Designing a nanobody against an ABM domain-containing protein

The target was an ABM domain-containing protein, or possibly one domain of it: MSEVAVVALIVAKPGAEAKLLEQLEGIVGPTRSEEGALQYDLHRDLQEPRRFIFIERWASEAALAAHARSAHIDAYKRAAADWIESSEIRVASKVA

The starting binder was a nanobody of 119 residues: EVQLVESGGGLVQPGGSLTLSCAASGFTLDRIFRAWYRQAPGKKRELVAGIDSDGDTDYMDSVKGRFTISRDNAKNSVYLQMNSLRAEDTAVYYCATNVYDEYYMRSVWGQGTLVTVSS

The target site combined a helical surface, including E61, L64, A65, R69, Y76 and K77, with I84, a strand stretch from E85 to V91, and the N-terminal M1 and S2. Residues are numbered sequentially along each chain, without an antibody numbering scheme, and CDR1 to CDR3 are the nanobody's binding loops.

All structures and binding effects described here were predicted by computation, and none was measured. Each round introduced mutations into the best binder so far, called the parent sequence. The starting nanobody could not be placed on the target with confidence.

1. Consider M to L at position 105, which tended to leave predicted binding alone. In CDR3, L105 rested against the target's L64 and A68, but the parent offered no reliable pose for comparison. One hydrophobic side chain seemed as serviceable as the other, and M105 stayed.

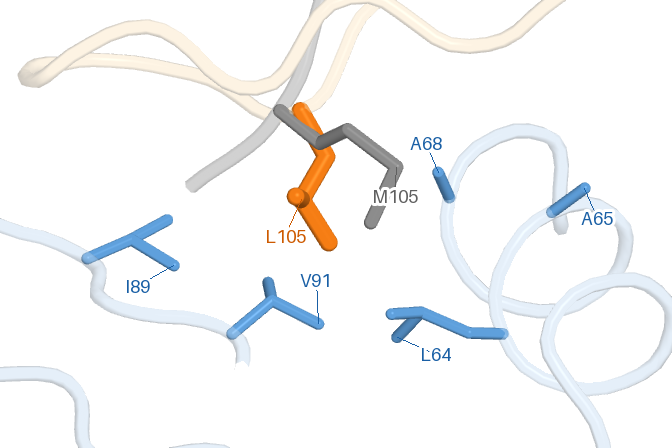
M to L at position 105, with the old side chain in gray, the new one in orange, and target residues L64, A65, A68, I89 and V91 in blue. Only one of the repeated predictions is pictured each time, with dashes for its possible hydrogen bonds; the text goes by what most predictions agree on, which may be fewer bonds.

2. At a glance, S to E at position 107 seemed to help predicted binding. The previously unplaced nanobody now had a defined pose, in which E107 of CDR3 lay against the target's A65 and formed a salt bridge with its R69. Glutamate probably supplied the reach and negative charge that serine lacked. The mutation was kept.

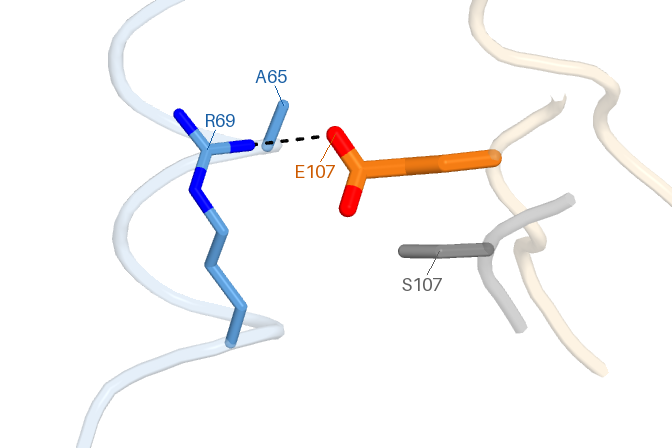
S to E at position 107, with target residues A65 and R69.

3. When F to Y at position 33 and Y to F at position 104 were introduced into the parent sequence, predicted binding declined. F33 in CDR1 had packed against the target's M1, E61 and A62, while Y104 in CDR3 had only grazed its I89. The variant had no reliable pose, and this round could not separate the added hydroxyl from the removed one. Neither mutation was kept.

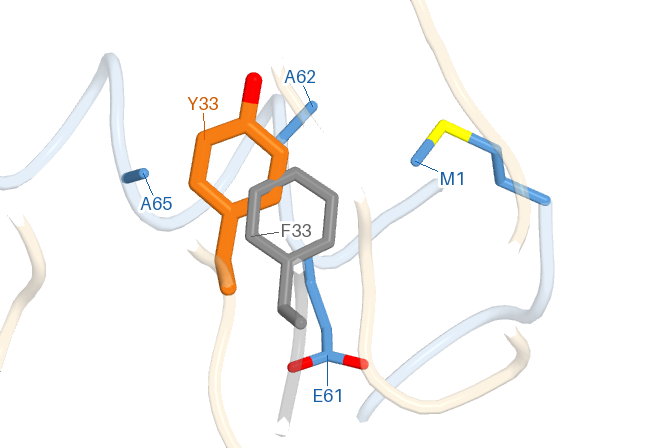
F to Y at position 33, with target residues M1, E61, A62 and A65.

4. The predicted result of D to K at position 52 with Y to I at position 100 was a large setback. D52 in CDR2 had touched the target's M1 and hydrogen-bonded to its S2 backbone, and Y100 in CDR3 had bonded to target E61 and packed against E61 and V91. Lysine might have relieved the repulsion between D52 and E61, but the pair left no dependable pose and was discarded.

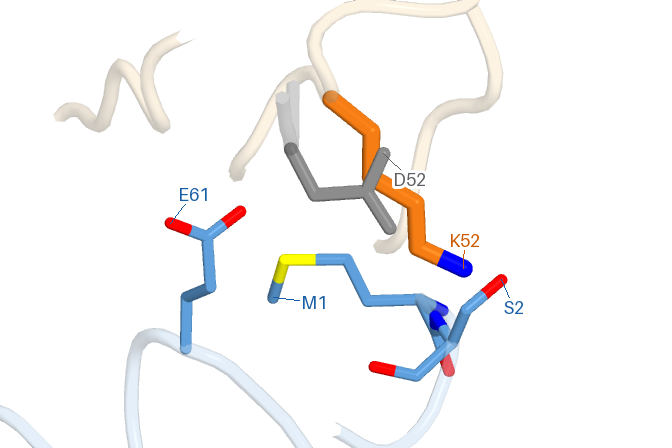
D to K at position 52, with the variant laid onto the parent's pose beside target residues M1, S2 and E61.

5. D to N at position 54 and Y to F at position 103, placed in the parent sequence, shifted predicted binding favorably. Before and after, position 54 in CDR2 only brushed the target's S2 and S93, and position 103 in CDR3 its S87, E88 and I89. The binder's E102 gained a backbone hydrogen bond to target R90, but the mutated residues' own contacts did not explain the gain. Both were carried forward.

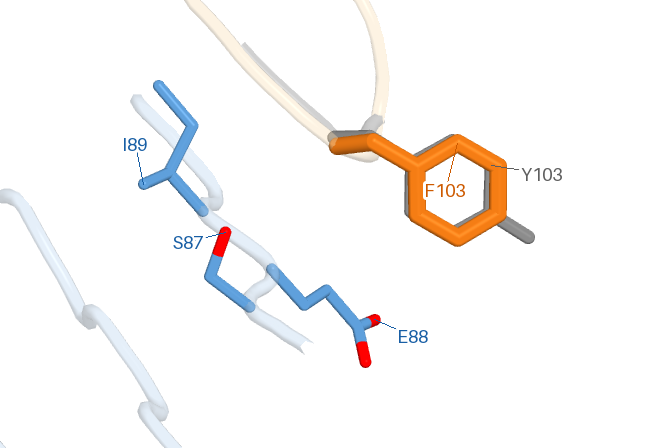
Y to F at position 103, with target residues S87, E88 and I89.

6. Consider next F to I at position 33 with D to W at position 58, which greatly worsened predicted binding. F33 and the CDR2 residue D58 had both leaned on the target's M1, and the variant could not be placed reliably. Losing one ring, adding a bulky one nearby, or both may have spoiled the fit there. The parent was retained.

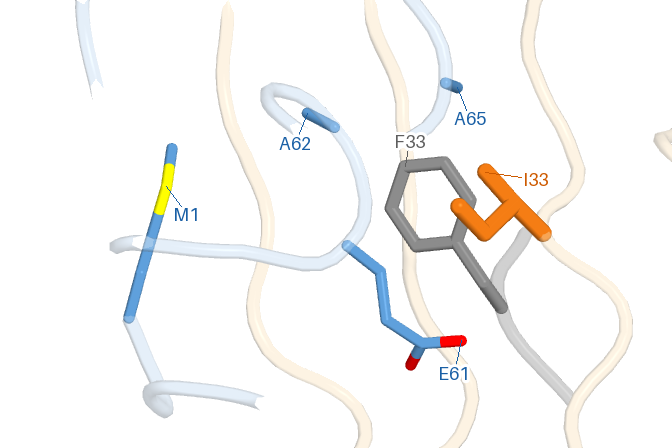
F to I at position 33, with target residues M1, E61, A62 and A65.

7. In brief, F to Y at position 33 alone seemed to hurt predicted binding. Tyrosine kept the contacts with target M1, E61 and A62, adding A65 and a backbone hydrogen bond to E61. Despite some new packing elsewhere, the binder's D52 and D56 lost hydrogen bonds to target S2, and its N98 lost one to E61. Accommodating the hydroxyl apparently cost more than it returned, so F33 stayed.

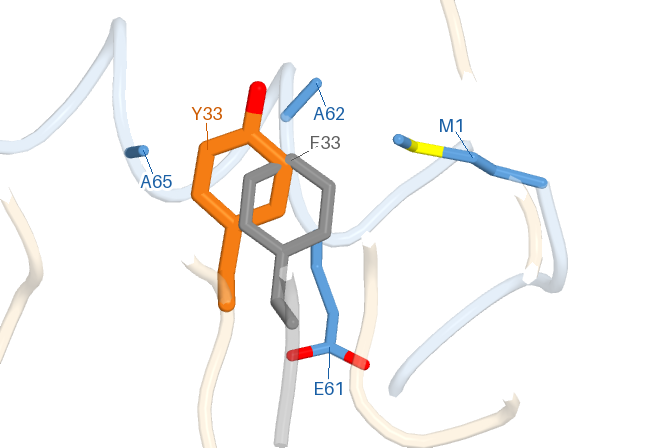
F to Y at position 33, beside target residues M1, E61, A62 and A65.

8. When D to N at position 56 and E to W at position 107 entered the parent sequence, predicted binding declined sharply. D56 in CDR2 had hydrogen-bonded to the target's S2, and E107 had paired with its R69. No credible pose remained. Loss of the salt bridge was a plausible cause, given round 2, although N56 may have contributed. Both were dropped.

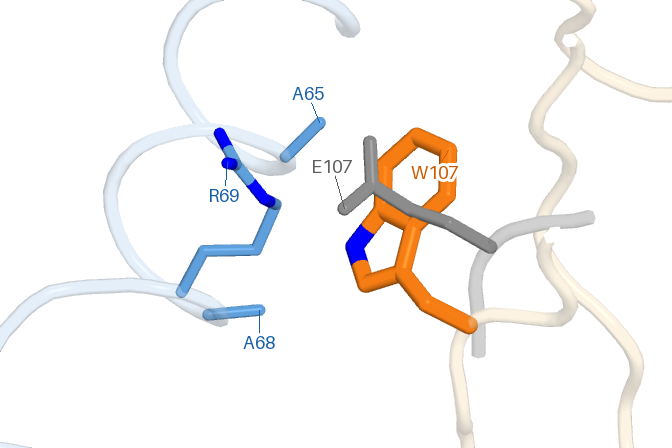
E to W at position 107, with target residues A65, A68 and R69.

9. For I to F at position 32 with N to L at position 98, the prediction was an improvement. Position 32 in CDR1 made no lasting target contact in either form. Position 98 in CDR3 traded a hydrogen bond to the target's E61 backbone for packing against L64 and A65, a nonpolar patch suited to leucine. The binder's F33, M105 and W109 also gained packing, while Y100 lost some and E102 lost its backbone bond to R90. Both mutations were kept, with their separate shares unknown.

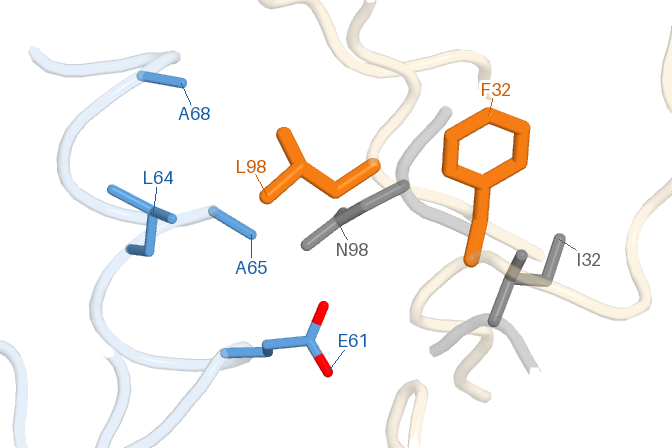
N to L at position 98 and I to F at position 32, with target residues E61, L64, A65 and A68.

10. N to Q at position 54, placed in the parent sequence, moved predicted binding in a favorable direction. The longer amide still skimmed the target's S2 and S93 and now also grazed E3 and E61, while the binder's D52 gained packing against E61. Such light contacts explained little, but Q54 was carried forward.

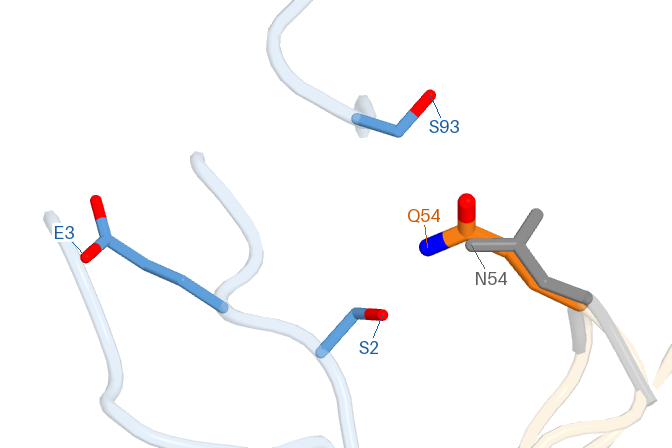
N to Q at position 54, with target residues S2, E3 and S93.

11. Take F to Y at position 33 with M to L at position 105, which made predicted binding far worse. Y33 again added a backbone hydrogen bond to target E61, and L105 gave up target A68 while gaining a backbone bond to K77. Other contacts formed too, but the binder's D52 lost its bond to S2, and Y100 lost its hold on E61 and V91. The disturbance at S2 echoed round 7 without proving tyrosine solely responsible. The pair was rejected.

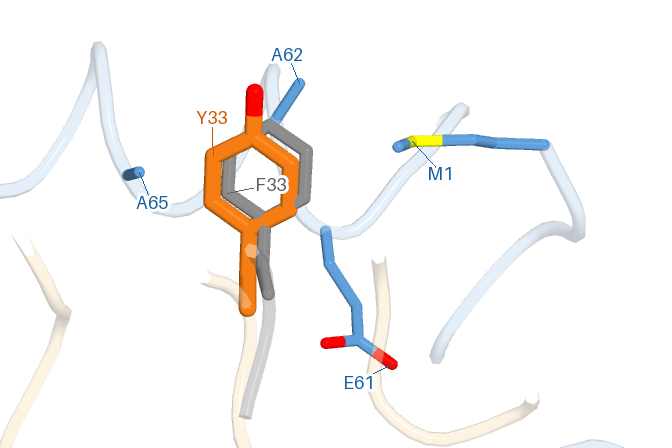
F to Y at position 33, among target residues M1, E61, A62 and A65.

12. In summary, S to N at position 53 with L to I at position 98 seemed to hurt predicted binding severely. S53 in CDR2 had hydrogen-bonded to target E61 through both backbone and side chain, and L98 had covered L64 and A65. The variant had no trustworthy pose. Either the larger asparagine or isoleucine's branching near the backbone may have fitted poorly, and neither was kept.

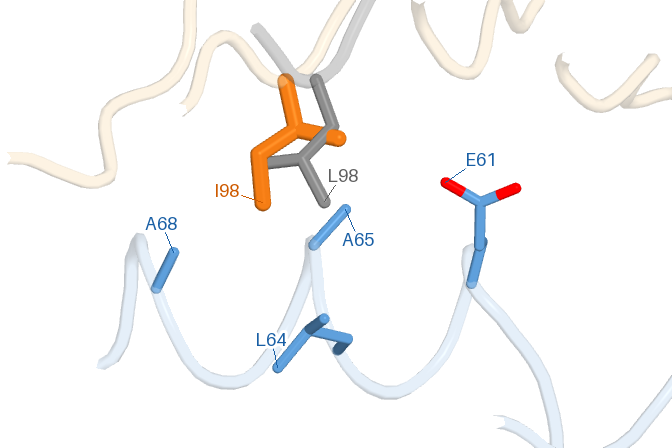
L to I at position 98, with target residues E61, L64, A65 and A68.

13. When F to I at position 33 was introduced alone, predicted binding fell steeply. Isoleucine still touched the target's M1, E61 and A62 but no longer reached A65, and the binder's Y100 lost its hydrogen bond to E61. Hydrophobicity alone appeared insufficient. With round 7, this suggested a preference for a flat ring without a hydroxyl, and F33 remained.

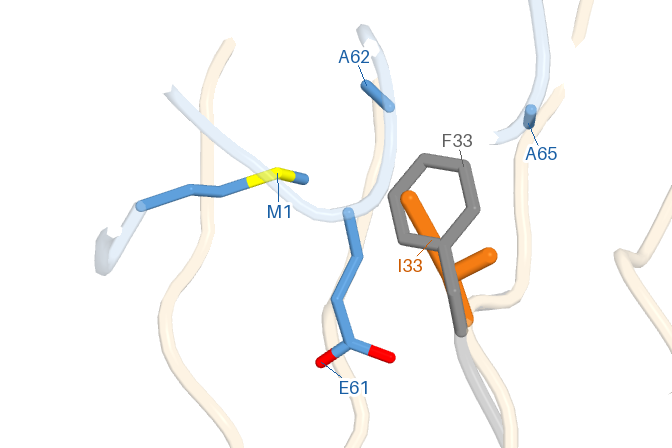
F to I at position 33, beside target residues M1, E61, A62 and A65.

14. The computed verdict on E to G at position 102 with Y to F at position 104 was an improvement. E102 had formed a salt bridge with target R90 and a backbone hydrogen bond with I89, whereas G102 merely brushed S87. Position 104, however, went from grazing I89 to packing against the target's Y76, K77 and I84. Elsewhere, the binder's F32 reached V91, F33 bonded to E61 and the framework residue Y37 to R69, while D52 lost its bond to S2 and Y100 left E61 and V91. Glycine's flexibility may have let CDR3 rearrange and bury the ring, but neither mutation was tested alone. Both were kept.

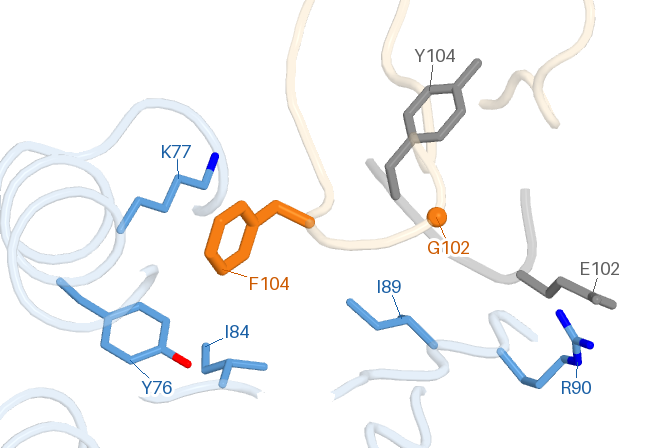
Y to F at position 104 and E to G at position 102, with target residues Y76, K77, I84, I89 and R90.

15. D to F at position 52 and Y to V at position 100, placed in the parent sequence, shifted predicted binding very unfavorably. F52 kept the packing against target M1 and E61 without the charge repulsion. Y100, however, had lain along the target's E88 and I89 and hydrogen-bonded to the backbone of S87 and I89, whereas valine scarcely reached I89. The binder's Y37 also lost R69, and D56 lost M1. These losses probably outweighed new strand packing by F103, and the pair was discarded.

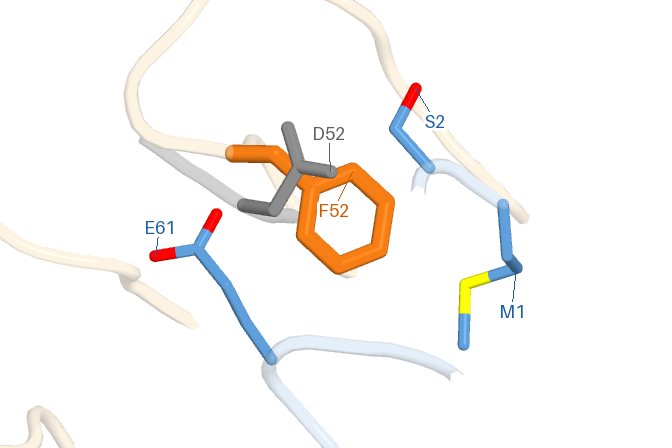
D to F at position 52, with target residues M1, S2 and E61.

16. Consider F to W at position 103, which left predicted binding about where it was. Tryptophan preserved the packing against target I84 and the backbone hydrogen bond to S87, and extended to E85 and S86. Covering these polar residues apparently added little, so F103 stayed.

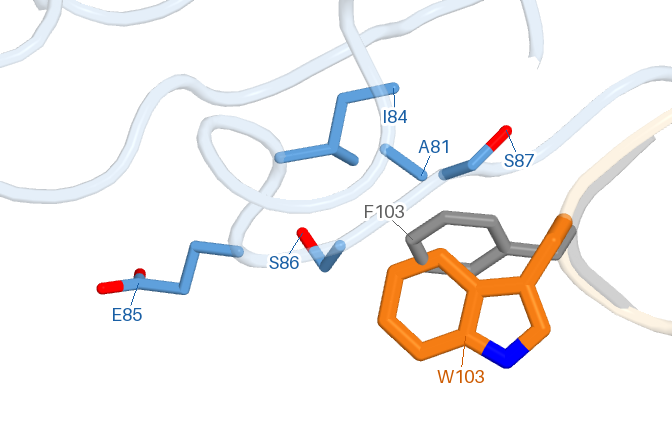
F to W at position 103, with target residues A81, I84, E85, S86 and S87.

17. In short, D to E at position 58 with M to L at position 105 seemed to hurt predicted binding. E58 touched the target's M1 as aspartate had. L105 retained the contacts with target K77 and I89 but exchanged V91 for L64. These modest changes did not clearly explain the decline, and neither mutation was kept.

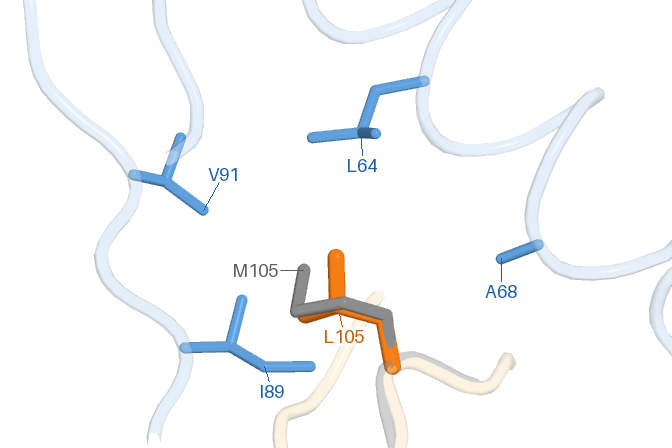
M to L at position 105, with target residues L64, A68, I89 and V91.

The best design came from round 14. It differed from the start by F32, Q54, L98, G102, F103, F104 and E107, had a confidently modelled interface, and was predicted to bind far better.

Its sequence was: EVQLVESGGGLVQPGGSLTLSCAASGFTLDRFFRAWYRQAPGKKRELVAGIDSQGDTDYMDSVKGRFTISRDNAKNSVYLQMNSLRAEDTAVYYCATLVYDGFFMREVWGQGTLVTVSS

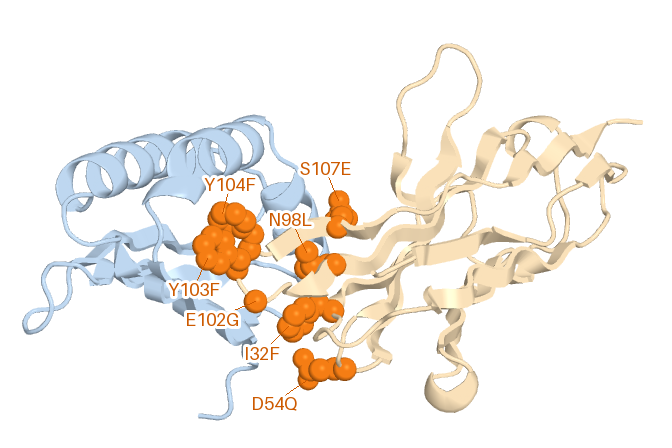
The final complex, with the target in pale blue, the binder in pale orange, and side chains that differ from the start as orange spheres.

On the target's helical surface, the predictions favored a binder with phenylalanine at position 33 against M1, E61, A62 and A65, and glutamate at 107 paired with R69, both supported by single mutations. The favored design also placed leucine at 98 over L64 and A65, a small hydrogen-bonding serine at 53 beside E61, and tyrosine at 37 against R69. Its aspartates at 52, 56 and 58 surrounded the target's N terminus, with glutamine preferred to asparagine at 54.

Along the target's strand, the predictions favored tyrosine at 100 to bond with the backbone, phenylalanine or tryptophan at 103, and glycine at 102 together with phenylalanine at 104, which packed against Y76, K77 and I84. The binder's nonpolar F32 and M105 covered target V91. The predictions argued against tyrosine or isoleucine at 33. Less certainly, because the mutations came in pairs, they also argued against aliphatic residues at 100, isoleucine at 98, tryptophan at 107, and replacing S53 or the remaining CDR2 aspartates.